The target is a polymerase nucleotidyl transferase domain-containing protein from the TACK group, or possibly one domain of it.

Target sequence: MLRGFLRRVIEREKLREERLREIASRFNMTIVLFGSRARGKSTPASDYDLLVIYDDPAELEELLRELRSARIPADVHAFNLAEALNTMPTSTIILDALEEGVVLREGISLKPLRERLVALKSAGYRKEAEGWVMRIGERCSGGLRSCQVISPGAD

Starting minibinder: QERELTLDIGNRRVPIPLLNRPPEIEIRMLKKTGMNQFVVDGEVKVEFTPEDAKRLLKKYFKVFQ

Modelled complex:
Amino acid sequence: MLRGFLRRVIEREKLREERLREIASRFNMTIVLFGSRARGKSTPASDYDLLVIYDDPAELEELLRELRSARIPADVHAFNLAEALNTMPTSTIILDALEEGVVLREGISLKPLRERLVALKSAGYRKEAEGWVMRIGERCSGGLRSCQVISPGAD
Amino acid sequence: QERELTLDIGNRRVPIPLLNRPPEIEIRMLKKTGMNQFVVDGEVKVEFTPEDAKRLLKKYFKVFQ
């Protein structure tokens, strides 16, 4: 009884993920699954955490409609590319999605975001259990009065 | 003999004690709350939004040049 129940749960989760991949494939956006479902540590009650990079707001609205119609419990974090780049240094959502995510659709290239993640890590960004940390004080001689942190990435 | 440096971020004032050695400064980005923490020598001095954290980093640390 219990083993049969677990097998049905596993098969239902596989079908739901297949449905999500099918929906994602119909768009020109970038869609990345992250969070507990990407780590394989979800429950049936867990949401699908999705990073979405989009150009066309009408496409984003259609994605949301299709997810709702398919009864996929999604937590959608949507950005255009410039907004994602600007948000990335102080928000865990984009950092987590790039670090641990599973790409369901890459209609818009993730290369600029991936390059910025490498640069941020070189500048001292580290993932920790509760989020992300950047250490900056050790590069300062004489405290903050002479502190300069070399910014990673392109100017 | 302890001194302080006060960082002025908009309407916020963040005191940082200065010792004979450079302070250890962290920005912690918390996934549970979505907030950022400014941490000096292991002590949380203030918690602020990611937008406020970005202003602090740009003003005092040139992180986003």

All structures and binding outcomes here are computational estimates, and none has been measured.

The first trial makes the substitution E24Y in a binder loop, where the glutamate sits near the like-charged target residue E138. For this variant, we'd expect binding to be far weaker than that of the starting design, which stays the incumbent. No reliable bound structure emerges. Relief from repulsion seems insufficient to pay for a bulky aromatic ring here.

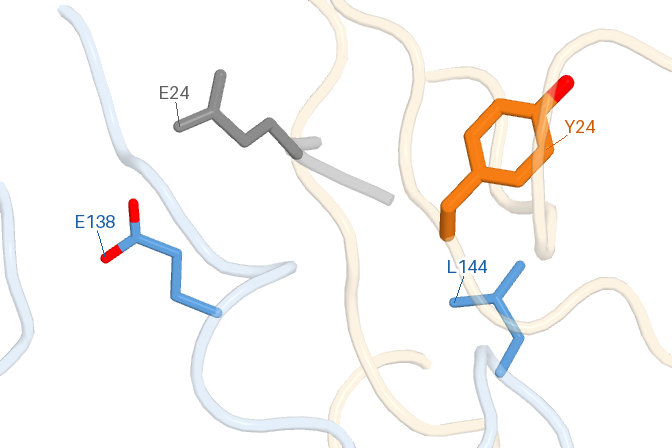
E24Y overlaid on the incumbent's pose near target E138 and L144, with the old side chain gray, the new one orange and target residues blue. The close-ups each come from a single predicted structure, whose polar contacts are dashed; the discussion ignores those that don't recur across predictions.

K62E reverses the charge of a binder loop residue that only grazes target Q148. Compared with the incumbent, the binder carrying it shows a predicted loss of affinity. Its placement on the target becomes uncertain, and so marginal an original contact does not explain the loss.

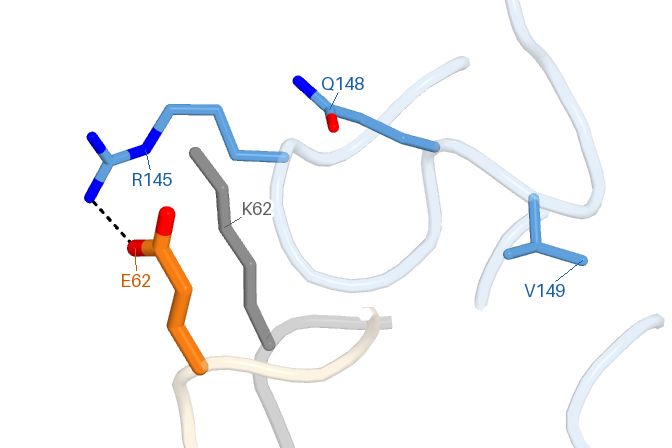
K62E with target R145, Q148 and V149.

Next comes P23N/E26Q/K31Q. Binder P23 brushes target G137 and E138, while E26 rests against target V133 and forms a salt bridge with R135. Binder K31 shares a backbone hydrogen bond with target E130 and lies near the positive R39 and K127. The change leaves predicted affinity about where it was, and is not kept. In a shifted pose, N23 has no lasting contact and Q26 retains only V133, while Q31 keeps the backbone bond and adds a hydrogen bond to target D96. Elsewhere, binder F38 and F61 gain packing, and N36 loses its bond to target T90. These gains and losses may cancel.

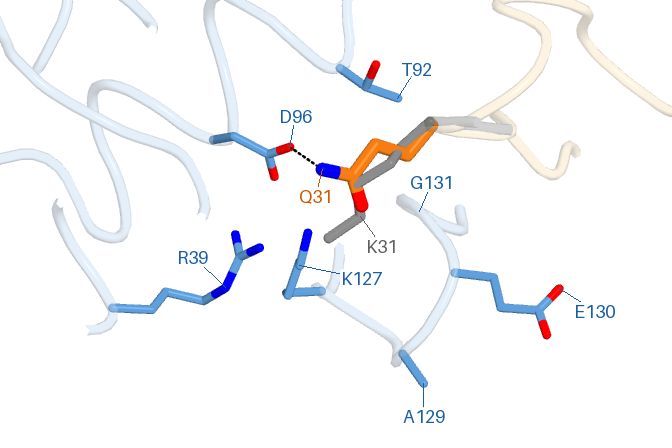
K31Q with target R39, T92, D96, K127, A129, E130 and G131.

E26Y/M29K/F64L alters the salt-bridging glutamate and two hydrophobic residues. Binder M29 lies against target T90, Y125, W132 and V133 and pairs with the W132 backbone, while binder F64 contacts target P89. Under these substitutions, modelled binding is much worse, with no dependable pose. Putting a charged lysine on a largely nonpolar patch is a plausible cause, though the trial does not isolate it.

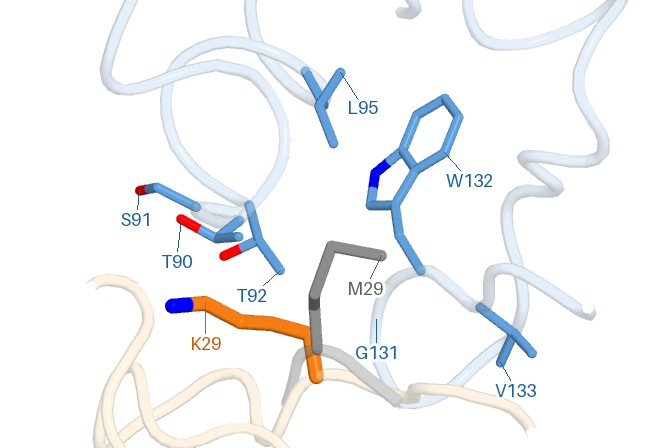
M29K overlaid on the incumbent's pose, with target T90, T92, W132 and V133.

F61Y adds a hydroxyl to a binder ring nestled against target I136, L144 and C147. The interaction is predicted to lose strength against the incumbent, and the variant cannot be placed with confidence. These nonpolar neighbours probably offer the hydroxyl little in exchange for the water it must shed.

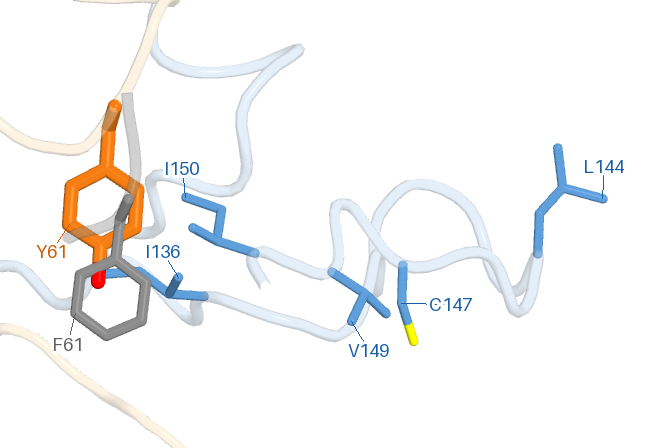
F61Y with target I136, L144, C147, V149 and I150.

In L18V/P23D/F64V, the binder's leucine has no persistent target contact, its proline skims target G137 and E138, and its phenylalanine leans on target P89. We'd expect this variant to bind far more weakly than the incumbent. Its bound arrangement is unresolved. An aspartate near target E138, a smaller side chain at 64 or disturbed packing within the binder could each contribute.

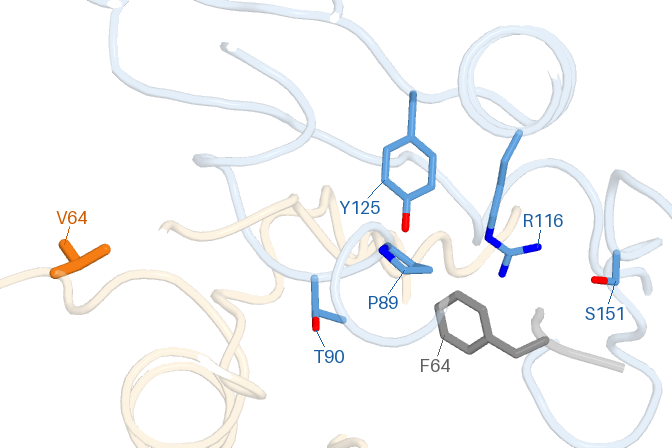
F64V overlaid on the incumbent's pose, with target P89, T90, R116, Y125 and S151.

M29V changes only the binder methionine that reaches target T90, Y125, W132 and V133. Relative to the incumbent, the variant shows a loss of computed affinity and has no trustworthy pose. Valine is hydrophobic and suits a strand, so the likely problem is that it is too short to cover this patch.

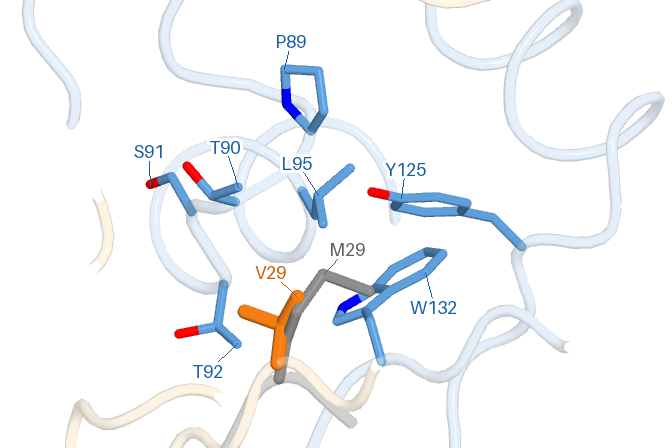
M29V with target P89, T90, Y125 and W132.

E26D/I27L/K62H shortens the binder acid paired with target R135, reshapes the isoleucine whose backbone bonds to target M134, and replaces the lysine beside target Q148. The change sharply decreases predicted affinity, leaving no clear binding mode. Aspartate and leucine both favor strands less than the residues they replace, so the pairing strand may suffer, although no single substitution can be blamed.

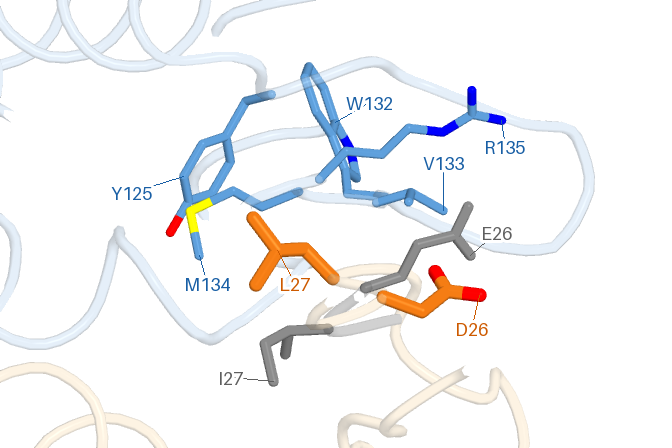
I27L and E26D overlaid on the incumbent's pose, with target Y125, W132, V133, M134 and R135.

A53T/K54N/F61M involves the binder's helix, where A53 sits against target T90 and K54 lightly touches N86 and T90. It also replaces the ring lying on target I136, L144 and C147. Under this combination, binding is expected to be worse, and the complex is too uncertain to read. Flexible methionine may fit less well than the ring, or threonine may crowd target T90.

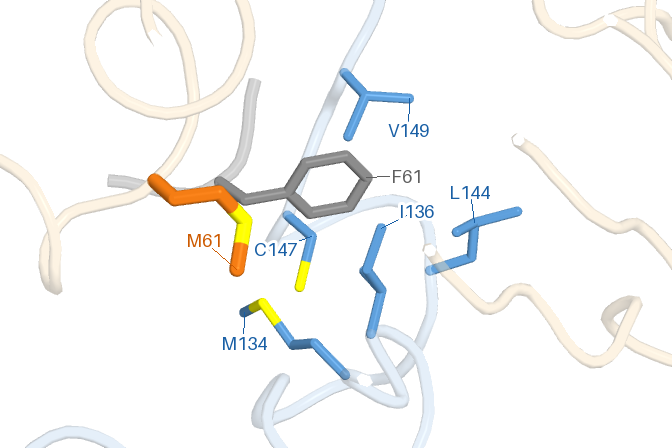
F61M with target M134, I136, L144, C147 and V149.

I25V/R28L/L30Y falls along the binder's pairing strand. I25 makes backbone hydrogen bonds with target I136 and G137 and contacts both, along with L144. R28 lies on target V133, and L30 just reaches target T92 and E130. The modelled interaction loses a great deal of strength against the incumbent. No convincing pose remains, so reduced packing at 25 cannot be separated from the effects of the other substitutions.

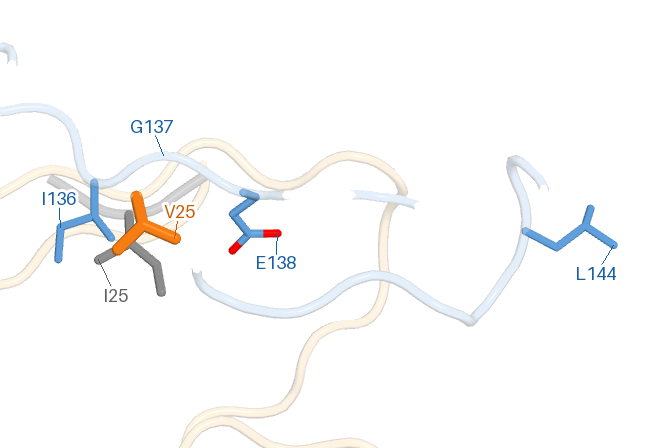
I25V with target I136, G137, E138 and L144.

L5N puts a polar amide in place of a binder leucine that touches target L144. For this variant, we'd expect binding on par with the incumbent's, and it is not adopted. N5 makes no regular contact, the salt bridge to target R135 disappears, and binder P50 loses its packing on target T90. Binder L57 gains target P89 and T90, which may compensate. The leucine appears dispensable in this pose.

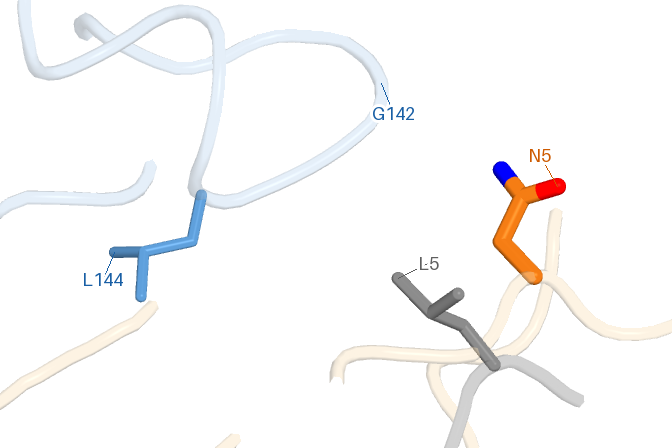
L5N with target G142 and L144.

I25E/L57F/Q65V replaces the binder isoleucine on target I136, G137 and L144, a helix leucine on target M134, and a terminal glutamine that grazes target S151 and D155. Compared with the incumbent, this binder shows a large predicted loss of affinity and no well-defined pose. A charge beside nonpolar I136 is a likely cost, and the larger residue at 57 may add to it.

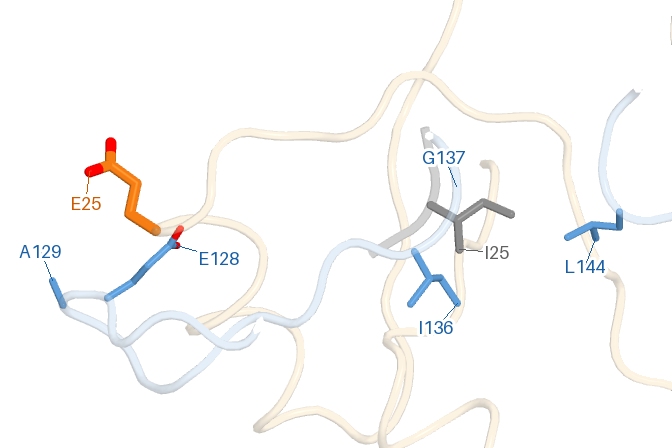
I25E overlaid on the incumbent's pose, with target I136, G137 and L144.

I25L, alone, moves the branch point of that same side chain beside target I136, G137 and L144. The change increases predicted affinity, and the variant becomes the incumbent. L25 keeps the backbone bond and packing with I136 but gives up the other contacts, so the contacts do not explain the gain. Leucine's shape may simply fit with less strain.

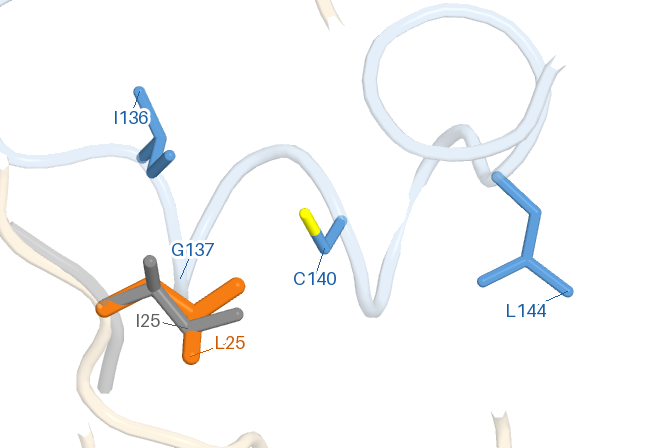
I25L with target I136, G137, C140 and L144.

On this background comes E4I/M29F/V63I. Binder E4 has no stable target contact, M29 occupies the patch of target T90, Y125, W132 and V133, and V63 now rests on target M134. Under these substitutions, computed binding is far better, and all are carried forward.

The pose shifts. F29 keeps the backbone bond to target W132 and covers T90, Y125, W132 and M134, while I63 meets target A123 and I4 only brushes the target's C-terminal stretch. Binder K54 gains target T87 and T90, and F64 gains target Y125, but E26 loses its salt bridge and R28 its packing. A large ring beside the target's aromatics would fit the poorer predictions for variants with valine or lysine at 29, though the credit belongs to the whole set.

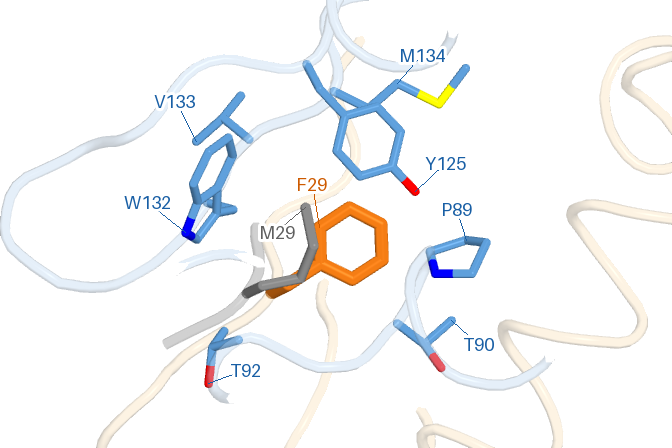
M29F with target T90, Y125, W132, V133 and M134.

In R3F/P50L/Y60D, binder R3 starts against target I150, while P50 and Y60 make only glancing contact with target T90 and L144, respectively. The interaction is predicted to lose much of its strength against the incumbent. The binder repositions, with F3 on target C140 and R145, L50 on T90, and the D60 backbone bonded to S151. Further packing appears on target V133 and V149, but binder K54 leaves T87 and I63 leaves A123. The new contacts do not account for so large a drop; trading a helix tyrosine for aspartate might destabilize the binder.

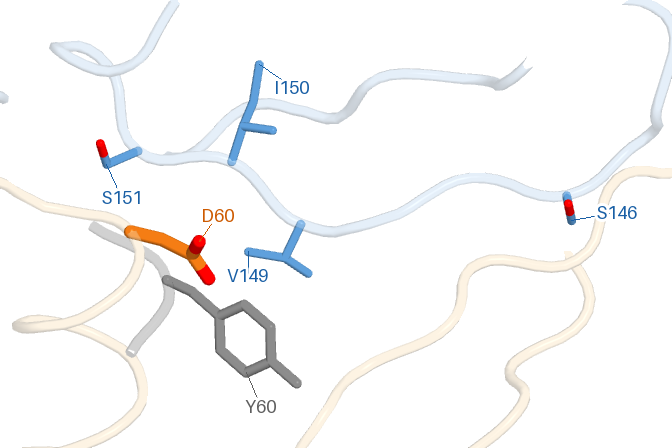
Y60D with target S146, V149, I150 and S151.

N11D/F48M/K59R alters a loop, a strand and the helix of the binder, at positions with no consistent target contact. We'd expect this variant to bind more strongly than the incumbent, which it replaces. The new residues still do not engage the target, but the pose moves. Binder R3 settles on target C140 and C147, I4 gains a backbone bond to target R145, and K54 loses target T87. The effect is presumably indirect and cannot be assigned to one substitution.

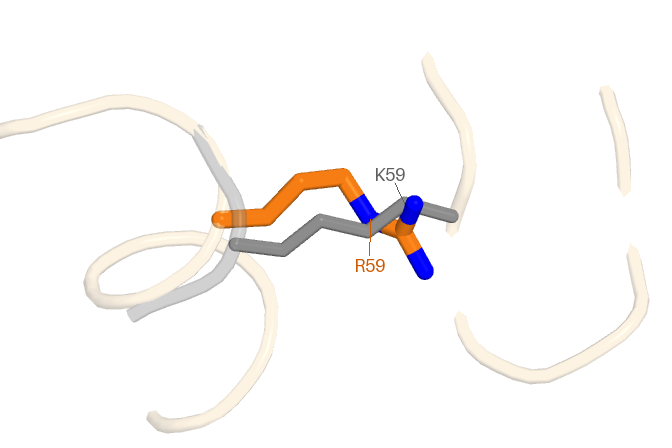
K59R, with no target residue close enough to be drawn.

The best design overall combines I25L, E4I/M29F/V63I and N11D/F48M/K59R. It is predicted to bind far better than the start, and its interface is modelled with confidence.

Final sequence: QERILTLDIGDRRVPIPLLNRPPELEIRFLKKTGMNQFVVDGEVKVEMTPEDAKRLLKRYFKIFQ

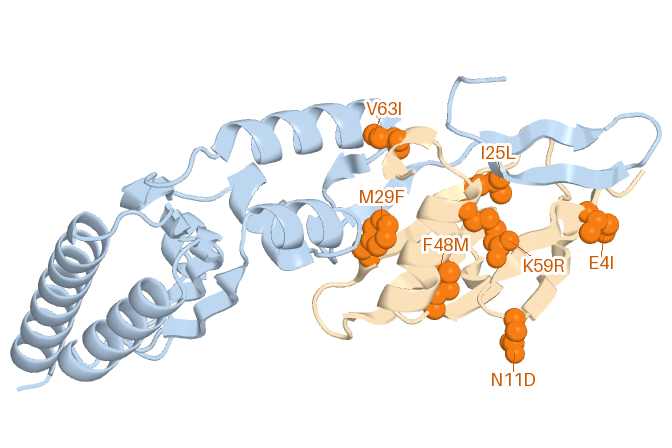
The whole final complex, with the target pale blue, the binder pale orange and side chains that differ from the start as orange spheres.

The predictions favor a binder that pairs its backbone with the target's strands and lays hydrophobic side chains alongside. Binder positions 25, 27, 29 and 31 hydrogen-bond to target I136, M134, W132 and E130, respectively, and in the final pose positions 4 and 6 add pairing along target R145 and C147. Leucine at 25 is the only gain shown in isolation. Position 29 appears to want a large nonpolar side chain, with phenylalanine against target Y125 and W132 in the best design.

Beside the paired strands, binder F61 covers target M134, I136 and V149, I63 reaches the target helix at A119, L120 and A123, and F64 lies on target P89 and Y125. The models favor keeping this group hydrophobic. Polar residues seem more negotiable: glutamines at binder 26 and 31 are tolerated in one combination, although the final E26 and K31 form salt bridges with target R126 and D96.

Single substitutions argue against valine at binder 29, tyrosine at 24 or 61, and glutamate at 62. Combined trials suggest, less firmly, avoiding charge at 25, 29 or 60, smaller side chains at 64, and poorer strand formers at 26 and 27. Because the modelled pose can move even after changes away from the interface, added contacts alone are no assurance of better predicted binding.